The target is a DUF7344 domain-containing protein from Haloterrigena: MDPEQSPAEPSASPDLLDDAFLTLRERDRRLVLYFLLEHETATLSELADVVTAWRHASDSRVIEPQCRNQRYLQLQQLHVPKLVDADIVTHDEETDRVSLEPCPEPIRELAARACAAETGPNGIDSERT

The starting antibody Fv, numbered sequentially along its heavy (H:) and light (L:) chains, is: VH: QVQLQESGPGLVKPSETLSLTCTVSGFIDIFFVVHWVRQAPGKGLEWLGVISSFGPPKYNTPFTSRLTISVDTSKNQFSLKLSSVTAADTAVYYCAREYSDALEHWGQGTLVTVSS VL: EIVLTQSPDFQSVTPKEKVTITCRASQSVGYFLHWYQQKPDQSPKLLIKHANQLESGIPSRFSGSGSGTDFTLTINSLEAEDAATYYCQQSKSTLWTFGQGTKLEIK

The predicted pose of the binder on its target:
Amino acid sequence: MDPEQSPAEPSASPDLLDDAFLTLRERDRRLVLYFLLEHETATLSELADVVTAWRHASDSRVIEPQCRNQRYLQLQQLHVPKLVDADIVTHDEETDRVSLEPCPEPIRELAARACAAETGPNGIDSERT
Amino acid sequence: QVQLQESGPGLVKPSETLSLTCTVSGFIDIFFVVHWVRQAPGKGLEWLGVISSFGPPKYNTPFTSRLTISVDTSKNQFSLKLSSVTAADTAVYYCAREYSDALEHWGQGTLVTVSS
Amino acid sequence: EIVLTQSPDFQSVTPKEKVTITCRASQSVGYFLHWYQQKPDQSPKLLIKHANQLESGIPSRFSGSGSGTDFTLTINSLEAEDAATYYCQQSKSTLWTFGQGTKLEIK
């Protein structure tokens, strides 16, 4: 499964997978992961556009520029940092590009199933709880 | 709306195991996360640990040898077991649901007294 | 471990005055700092998340500011029902911590 030396510190490797699952409990972080699983890399601006569009897919109202800009700030200040801390993505601050790290197969399979459930025509409304 | 309710015995003898259950209702998110927090009388809040619908629990460092947090997803029940208790473990125990990196919904708490 | 230190530990305040509570983190937590209110014999209640995002249903007299290591909770015109203990809490680390609490009493 893991290379014998890539998780050379056994506690770090199991903790890292566990931390990835915990990090992805937040929907906006999952939406970033779903997009990057398909596209591998994106700028923060592109991610803000995509996440905003997905969150408002069932709402036919015009999306206000302030809503998208607020999403950009949340990605910059909250979600991308958490994804970087969990080694799910890298963030190149000079180009402002976010790129997917190699994704362990269990995480990739779970994300694919969750993506279908959350971004399909009748996606799950996470705000109902 | 999400509601959480702690239950368990109010009195536990020293050296025994404290066992609590948290029942969650109104929950429909396939990614749900519950934390346990306690508060000794007259003291501040102490974080104990977290568990999600995926992956193993994570525990605060002083409790790693004594604490077990688990979930039965078919019943939306979260459990806490704290072994080898002493008077220092007397506290109100809370379960709380995390949303957006913070504890948005808290149970009412249940007082557990450790006494001979 | 990220230690959160609140100031002051206790404050006796007059209604309608402005109250400021600070929280300092031992290392940067970015914006992953949250504020809770706990009234006597009640569960904590989330007031502000991510340093400055006021929770739904919380009166606008409450506000939060700061990032990194230094954070402030402000109550702009104290009401009698605001007598409570206030806690900051960080979620930057996978091991969460709370500040020691700040108790506000009405003079």
């Amino acid at each position: 499964m893991d290379p014998e030396q890539s998780p050379a510190e056994p506690s770090a490797s199991p903790d890292l997978l566990d931390d990835a699952f915990l990090t992805l409990r937040e929907r906006d972080r999952r939406l970033v992961l779903y997009f990057l699983l398909e596209h591998e890399t994106a700028t923060l601006s592109e991610l803000a556009d995509v996440v905003t569009a997905w969150r408002h897919a069932s709402d036919s109202r015009v999306i206000e520029p302030q809503c998208r800009n607020q999403r950009y700030l949340q990605l910059q200040q909250l979600h991308v940092p958490k994804l970087v801390d969990a080694d799910i993505v890298t963030h190149d601050e000079e180009t402002d590009r976010v790129s997917l790290e190699p994704c362990p197969e269990p995480i990739r399979e779970l994300a694919a199933r969750a993506c279908a459930a959350e971004t399909g025509p009748n996606g799950i409304d996470s705000e109902r709880t | 709306q999400v509601q959480l309710q702690e239950s368990g015995p109010g009195l536990v003898k020293p050296s025994e195991t404290l066992s609590l259950t948290c029942t969650v209702s109104g929950f429909i998110d396939i990614f749900f996360v519950v934390h346990w927090v306690r508060q000794a009388p007259g003291k501040g809040l102490e974080w104990l640990g977290v568990i999600s619908s995926f992956g193993p629990p994570k525990y605060n460092t002083p409790f790693t040898s004594r604490l077990t947090i688990s979930v039965d997803t078919s019943k939306n029940q979260f459990s806490l077991k704290l072994s080898s208790v002493t008077a220092a473990d007397t506290a109100v125990y809370y379960c709380a649901r995390e949303y957006s990196d913070a504890l948005e919904h808290w149970g009412q708490g249940t007082l557990v007294t450790v006494s001979s | 471990e990220i230690v959160l230190t609140q100031s002051p530990d206790f404050q006796s305040v007059t209604p309608k005055e402005k109250v400021t509570i600070t929280c300092r983190a031992s290392q940067s937590v970015g914006y992953f700092l949250h504020w809770y209110q706990q009234k006597p014999d009640q569960s904590p209640k989330l007031l502000i998340k991510h340093a400055n995002q006021l929770e739904s249903g919380i009166p606008s007299r409450f506000s939060g500011s700061g990032s990194g290591t230094d954070f402030t909770l402000t109550i702009n015109s104290l009401e009698a029902e605001d007598a409570a203990t206030y806690y900051c809490q960080q979620s930057k680390s996978t091991l969460w911590t709370f500040g020691q609490g700040t108790k506000l009493e009405i003079k």

All structures and outcomes below are a model's predictions, plausible but never measured.

Round 1 makes the substitutions H:K58->H + L:H50->F. Put simply, they are predicted to make this binder stick far less tightly. In the starting design, H:K58 forms a salt bridge with target D19 and L:H50 rests against L78 (target residues carry no prefix). The variant cannot be placed reliably, so its contacts are unknown, though a mostly neutral histidine would be a poor substitute in that bridge. The starting design remains the parent, the best so far.

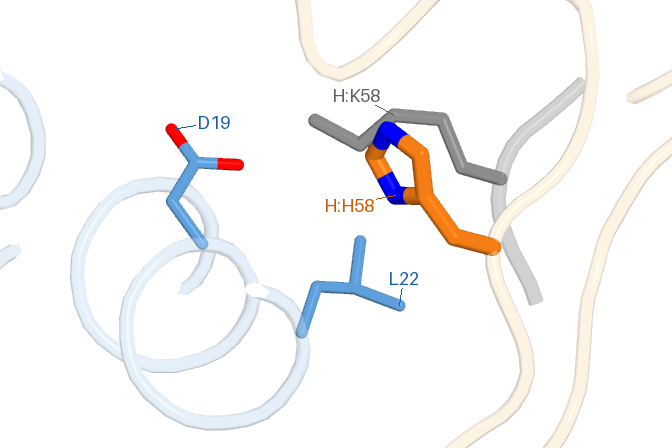
H:K58->H is shown beside D19 and L22, with the old side chain gray, the new one orange and target residues blue. The close-ups each come from a single predicted structure, whose polar contacts are dashed; the description keeps to bonds found in a majority of the models.

Round 2 tries H:E98->D + L:K92->R. Given this pair, predicted binding rises sharply. The shorter H:D98 keeps its packing and salt bridge with R25. L:R92 keeps the backbone hydrogen bond to K82 and the bridge to D85, although its charge now lies near the positive K82. Elsewhere, H:F31 gains packing against L24, H:V33 against L22 and H:S100 against E26, suggesting a closer overall fit. Both substitutions enter the parent.

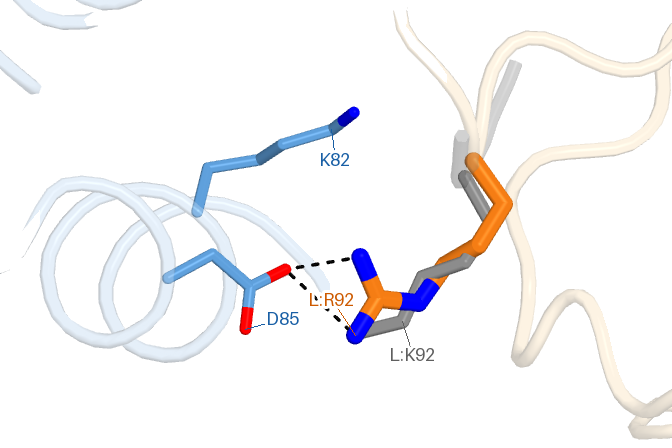
L:K92->R is shown with target K82 and D85.

Round 3 brings H:F31->Q + L:H50->I. If tested, this variant should come out far behind the parent. The H:F31 ring in CDR-H1 lies against L24, R30, L110 and A114, and glutamine trades that packing for hydrogen bonds to the backbone of F21 and L24. H:I30 now meets R30, while H:D29 bridges to R30 but approaches the like-charged E118. Since L:I50 still contacts L78, losing the ring is the likelier cause.

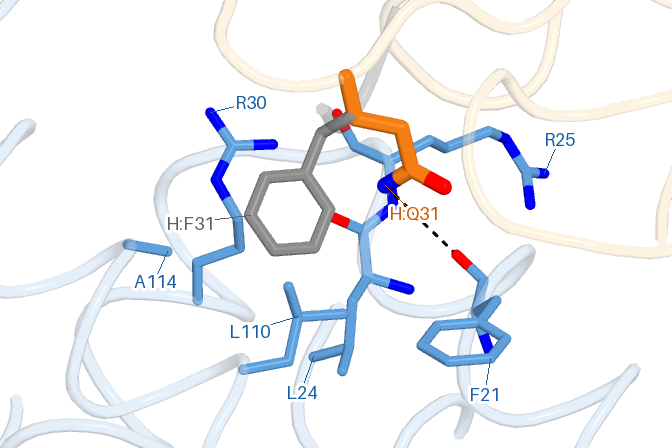
H:F31->Q is shown among target F21, L24, R25, R30, L110 and A114.

In round 4, H:F54->D + L:R92->K is examined. Modelled binding is essentially unaffected. Aspartate at H:54 keeps the phenylalanine's contact with F21 but not with L110, and the restored lysine still engages K82 and D85. Unless the effects cancel, neither this ring nor the arginine is essential. The parent stays.

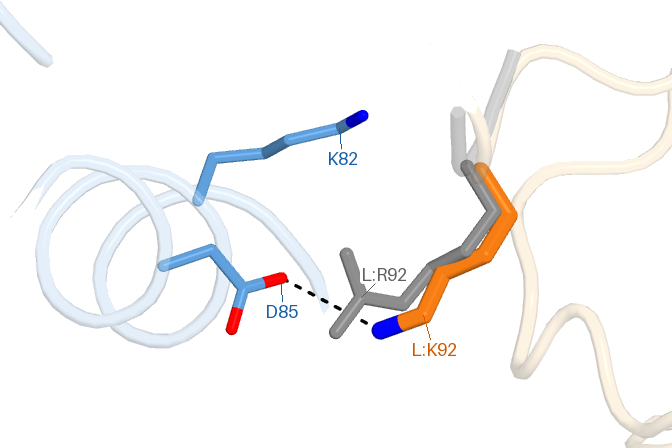
L:R92->K is shown with target K82 and D85.

Round 5 introduces H:I30->E + H:F54->N. Taken as a pair, they appear to strongly disfavor binding in the model and are dropped. H:30 lets go of A114, H:54 leaves F21 and L110, and the binder shifts, losing the packing of H:S100 against E26. Because aspartate is tolerated at H:54, removing the ring seems an incomplete explanation. An acid at H:30 may suit the surface around A114 poorly.

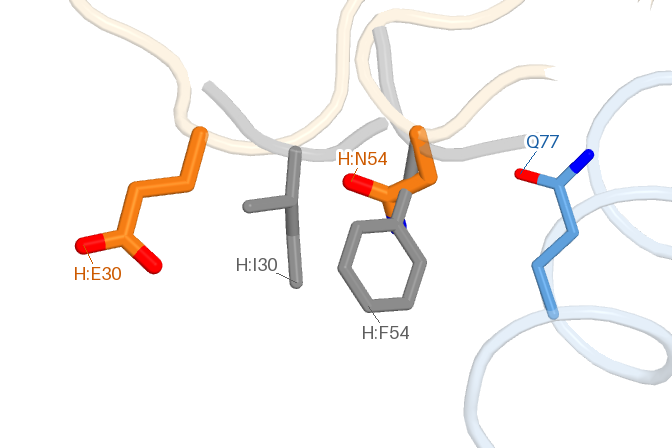
H:I30->E + H:F54->N is shown with target Q77, the old binder laid onto the new pose.

Round 6 uses H:G55->Y + H:Y99->D. With these, computed binding comes out weaker than for the parent, which is kept. Tyrosine at H:55 covers F21 and L22, where glycine only grazes F21. However, H:99 gives up its packing against R128 for a glancing contact with E26. Packing also disappears between H:F31 and L24, H:K58 and L22, and H:S100 and E26, so the local gain may come at the expense of the wider fit.

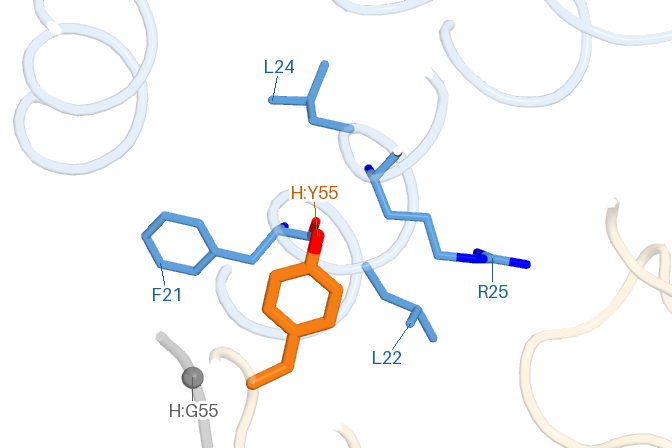
H:G55->Y is shown with target F21, L22, L24 and R25.

Round 7 makes H:I30->P + H:P57->Q. Put simply, the binder is expected to stick about as tightly as before, and the parent stands. Proline at H:30 loses the isoleucine's contact with A114, and H:57 has no lasting target contact before or after. That A114 contact therefore looks dispensable, and its loss alone is unlikely to explain round 5.

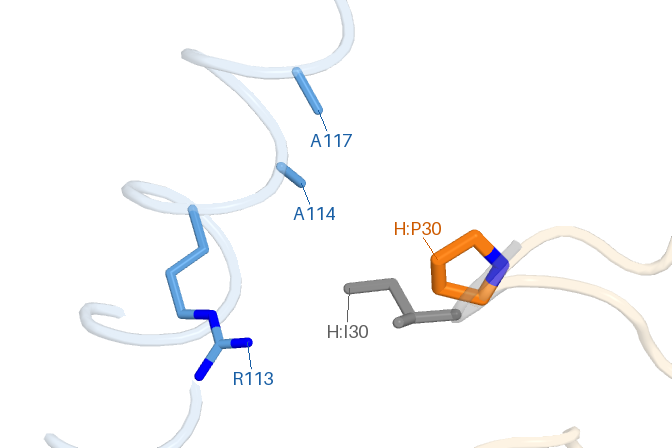
H:I30->P is shown with target R113, A114 and A117.

Round 8 tries H:F32->Y + L:R92->K. Given these, predicted binding stays level, and neither is kept. Neither ring at H:32 holds on to the target, and lysine at L:92 again engages K82 and D85. H:D29 gains a bridge to R30, perhaps offset by its nearness to E118. This second neutral reversion of L:92 points to H:E98->D as the source of the round 2 gain, though no variant tests it alone.

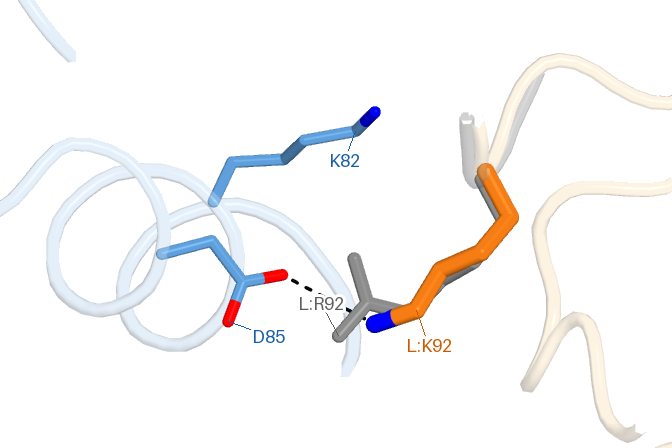
L:R92->K is shown beside target K82 and D85.

Round 9 brings H:S52->M + L:H50->F. If tested, it should come out level with the parent, which stays. Methionine lies against F21 and R25, where serine only brushes F21, and L:F50 keeps the L78 contact. L:T94 reaches D19 and L:R92 no longer crowds the charge of K82, but H:F31 loses L24. Phenylalanine being tolerated at L:50 here casts suspicion on H:K58->H in round 1.

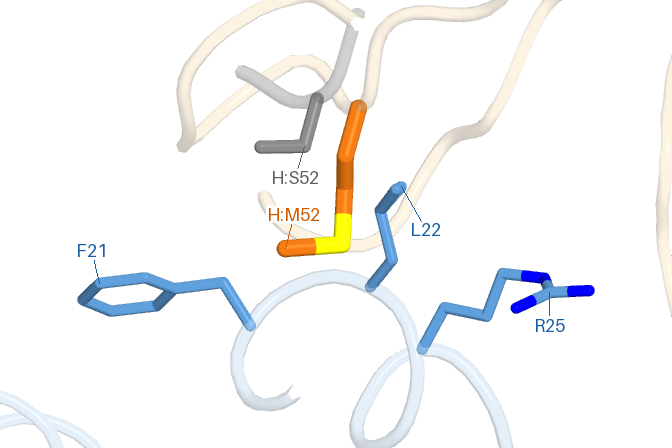
H:S52->M is shown with target F21, L22 and R25.

In round 10, H:F54->L + H:D101->K is examined. Predicted binding is greatly diminished, and the pair is discarded. In the parent, H:F54 contacts F21 and L110, while H:D101 in CDR-H3 forms salt bridges with R25 and R29. The model finds no dependable placement for the variant. Charge reversal is the probable cause, since lysine would face arginines that repel it, whereas leucine keeps H:54 hydrophobic.

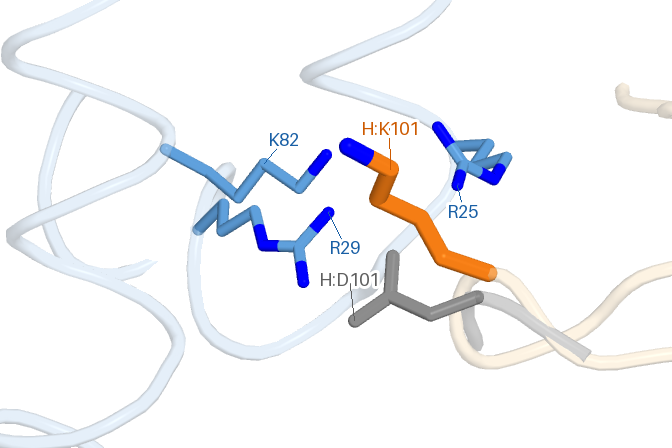
H:D101->K is shown with target R25, R29 and K82, the variant laid onto the parent's pose.

Round 11 introduces H:D101->E + L:Y31->H. Taken together, they appear to strongly disfavor modelled binding, so the parent stays. Glutamate keeps the bridges to R25 and R29 and adds a bridge and packing with K82, while histidine at L:31 still meets Q77. These contacts do not explain the drop. Packing is lost between H:D98 and R25, H:S100 and E26, and H:F31 and L24, so the longer acid may displace its neighbours, but a cost from replacing the tyrosine cannot be excluded.

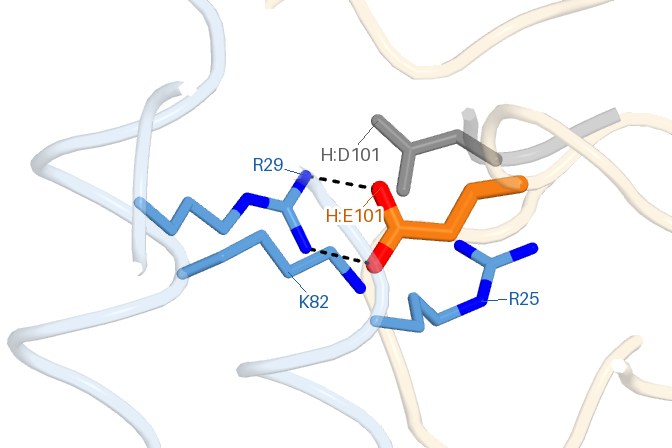
H:D101->E is shown with target R25, R29 and K82.

Round 12 uses H:P56->A + H:P57->K. With these, computed binding comes out stronger than for the parent. Proline at H:56 contacts only D18, whereas alanine also reaches F21 and L22. H:57, previously without a stable partner, makes a backbone hydrogen bond to D18. L:T94 gains contact with D19, while H:K58 leaves L22. Removing adjacent prolines may let CDR-H2 settle against this target helix, so backbone freedom could matter more than the added charge. Both substitutions enter the parent.

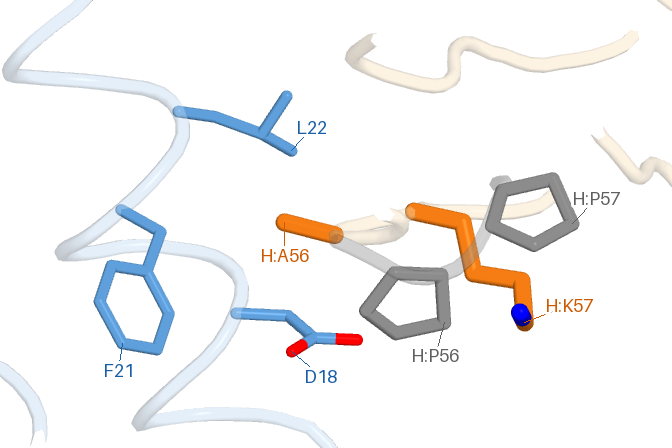
H:P56->A + H:P57->K is shown with target D18, F21 and L22.

Round 13 makes H:G55->K + L:T94->R. Put simply, the binder is predicted to stick just as before, and neither is kept. Lysine at H:55 only skims D18, as glycine does. Arginine at L:94 adds a salt bridge to the existing D19 contact, and H:K58 gains a hydrogen bond to the backbone of D15. The cost of desolvating and ordering long charged side chains may cancel these gains.

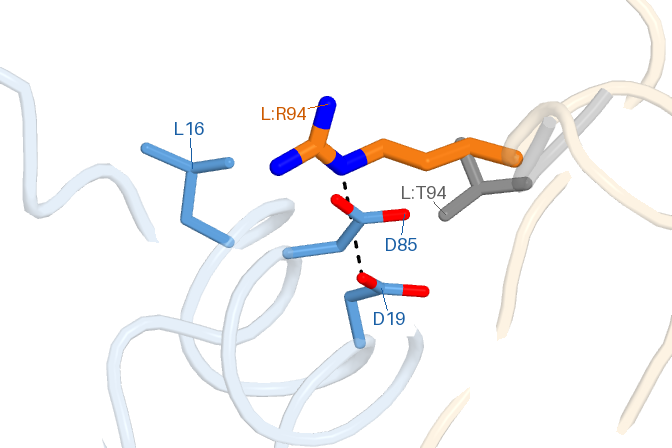
L:T94->R is shown with target L16, D19 and D85.

Round 14 tries H:F54->M + L:L95->R. Given these, modelled binding stays level, leaving the parent in place. Methionine keeps the contact with L110 but not F21, and L:95 has no persistent target contact in either form. H:K58 again bonds to the D15 backbone, while L:T94 loses D19. Once more, H:54 seems not to need a ring.

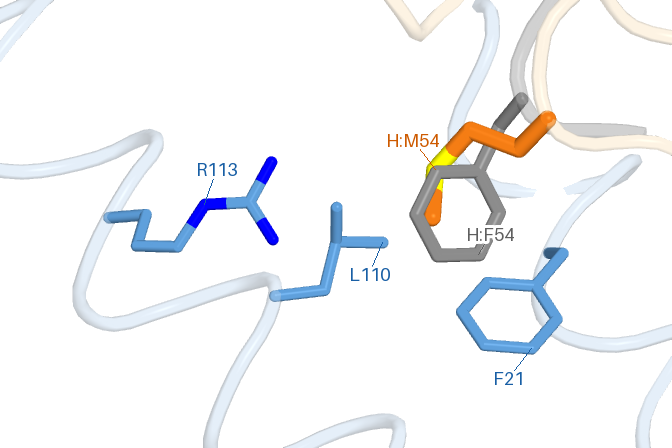
H:F54->M is shown with target F21, L110 and R113.

The best design comes from round 12, carries H:P56->A + H:P57->K + H:E98->D + L:K92->R, and is predicted to bind far better than the start, with a confidently modelled interface: VH: QVQLQESGPGLVKPSETLSLTCTVSGFIDIFFVVHWVRQAPGKGLEWLGVISSFGAKKYNTPFTSRLTISVDTSKNQFSLKLSSVTAADTAVYYCARDYSDALEHWGQGTLVTVSS VL: EIVLTQSPDFQSVTPKEKVTITCRASQSVGYFLHWYQQKPDQSPKLLIKHANQLESGIPSRFSGSGSGTDFTLTINSLEAEDAATYYCQQSRSTLWTFGQGTKLEIK

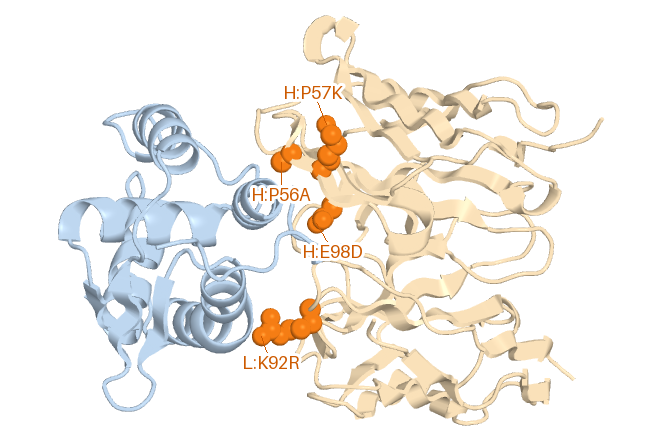
The final complex is shown with the target pale blue, the binder pale orange and the side chains that differ from the start as orange spheres.

The predictions favor short acids at H:98 and H:101 facing R25, with H:101 also reaching R29. They favor an aromatic ring at H:31 against R30, L110 and A114, a lysine at H:58 for D19, and a small H:56 beside a non-proline H:57 along D18, F21 and L22. Either lysine or arginine at L:92 serves D85. H:V33 and H:V50 pack against R25 and L22, and L:F32 and L:S91 engage K82, though none of these is varied. L:Y31 and L:H50 cover Q77 and L78, and H:54 accepts some variety.

Because every substitution comes paired, these assignments are inferences. The predictions argue against reversing or lengthening H:D101, making H:31 polar, removing the charge at H:58, and combining an acid at H:30 with asparagine at H:54. They give no reward for extra bulk at H:52 or H:55, or for an added salt bridge as such, and they favor changes that leave the surrounding packing largely intact.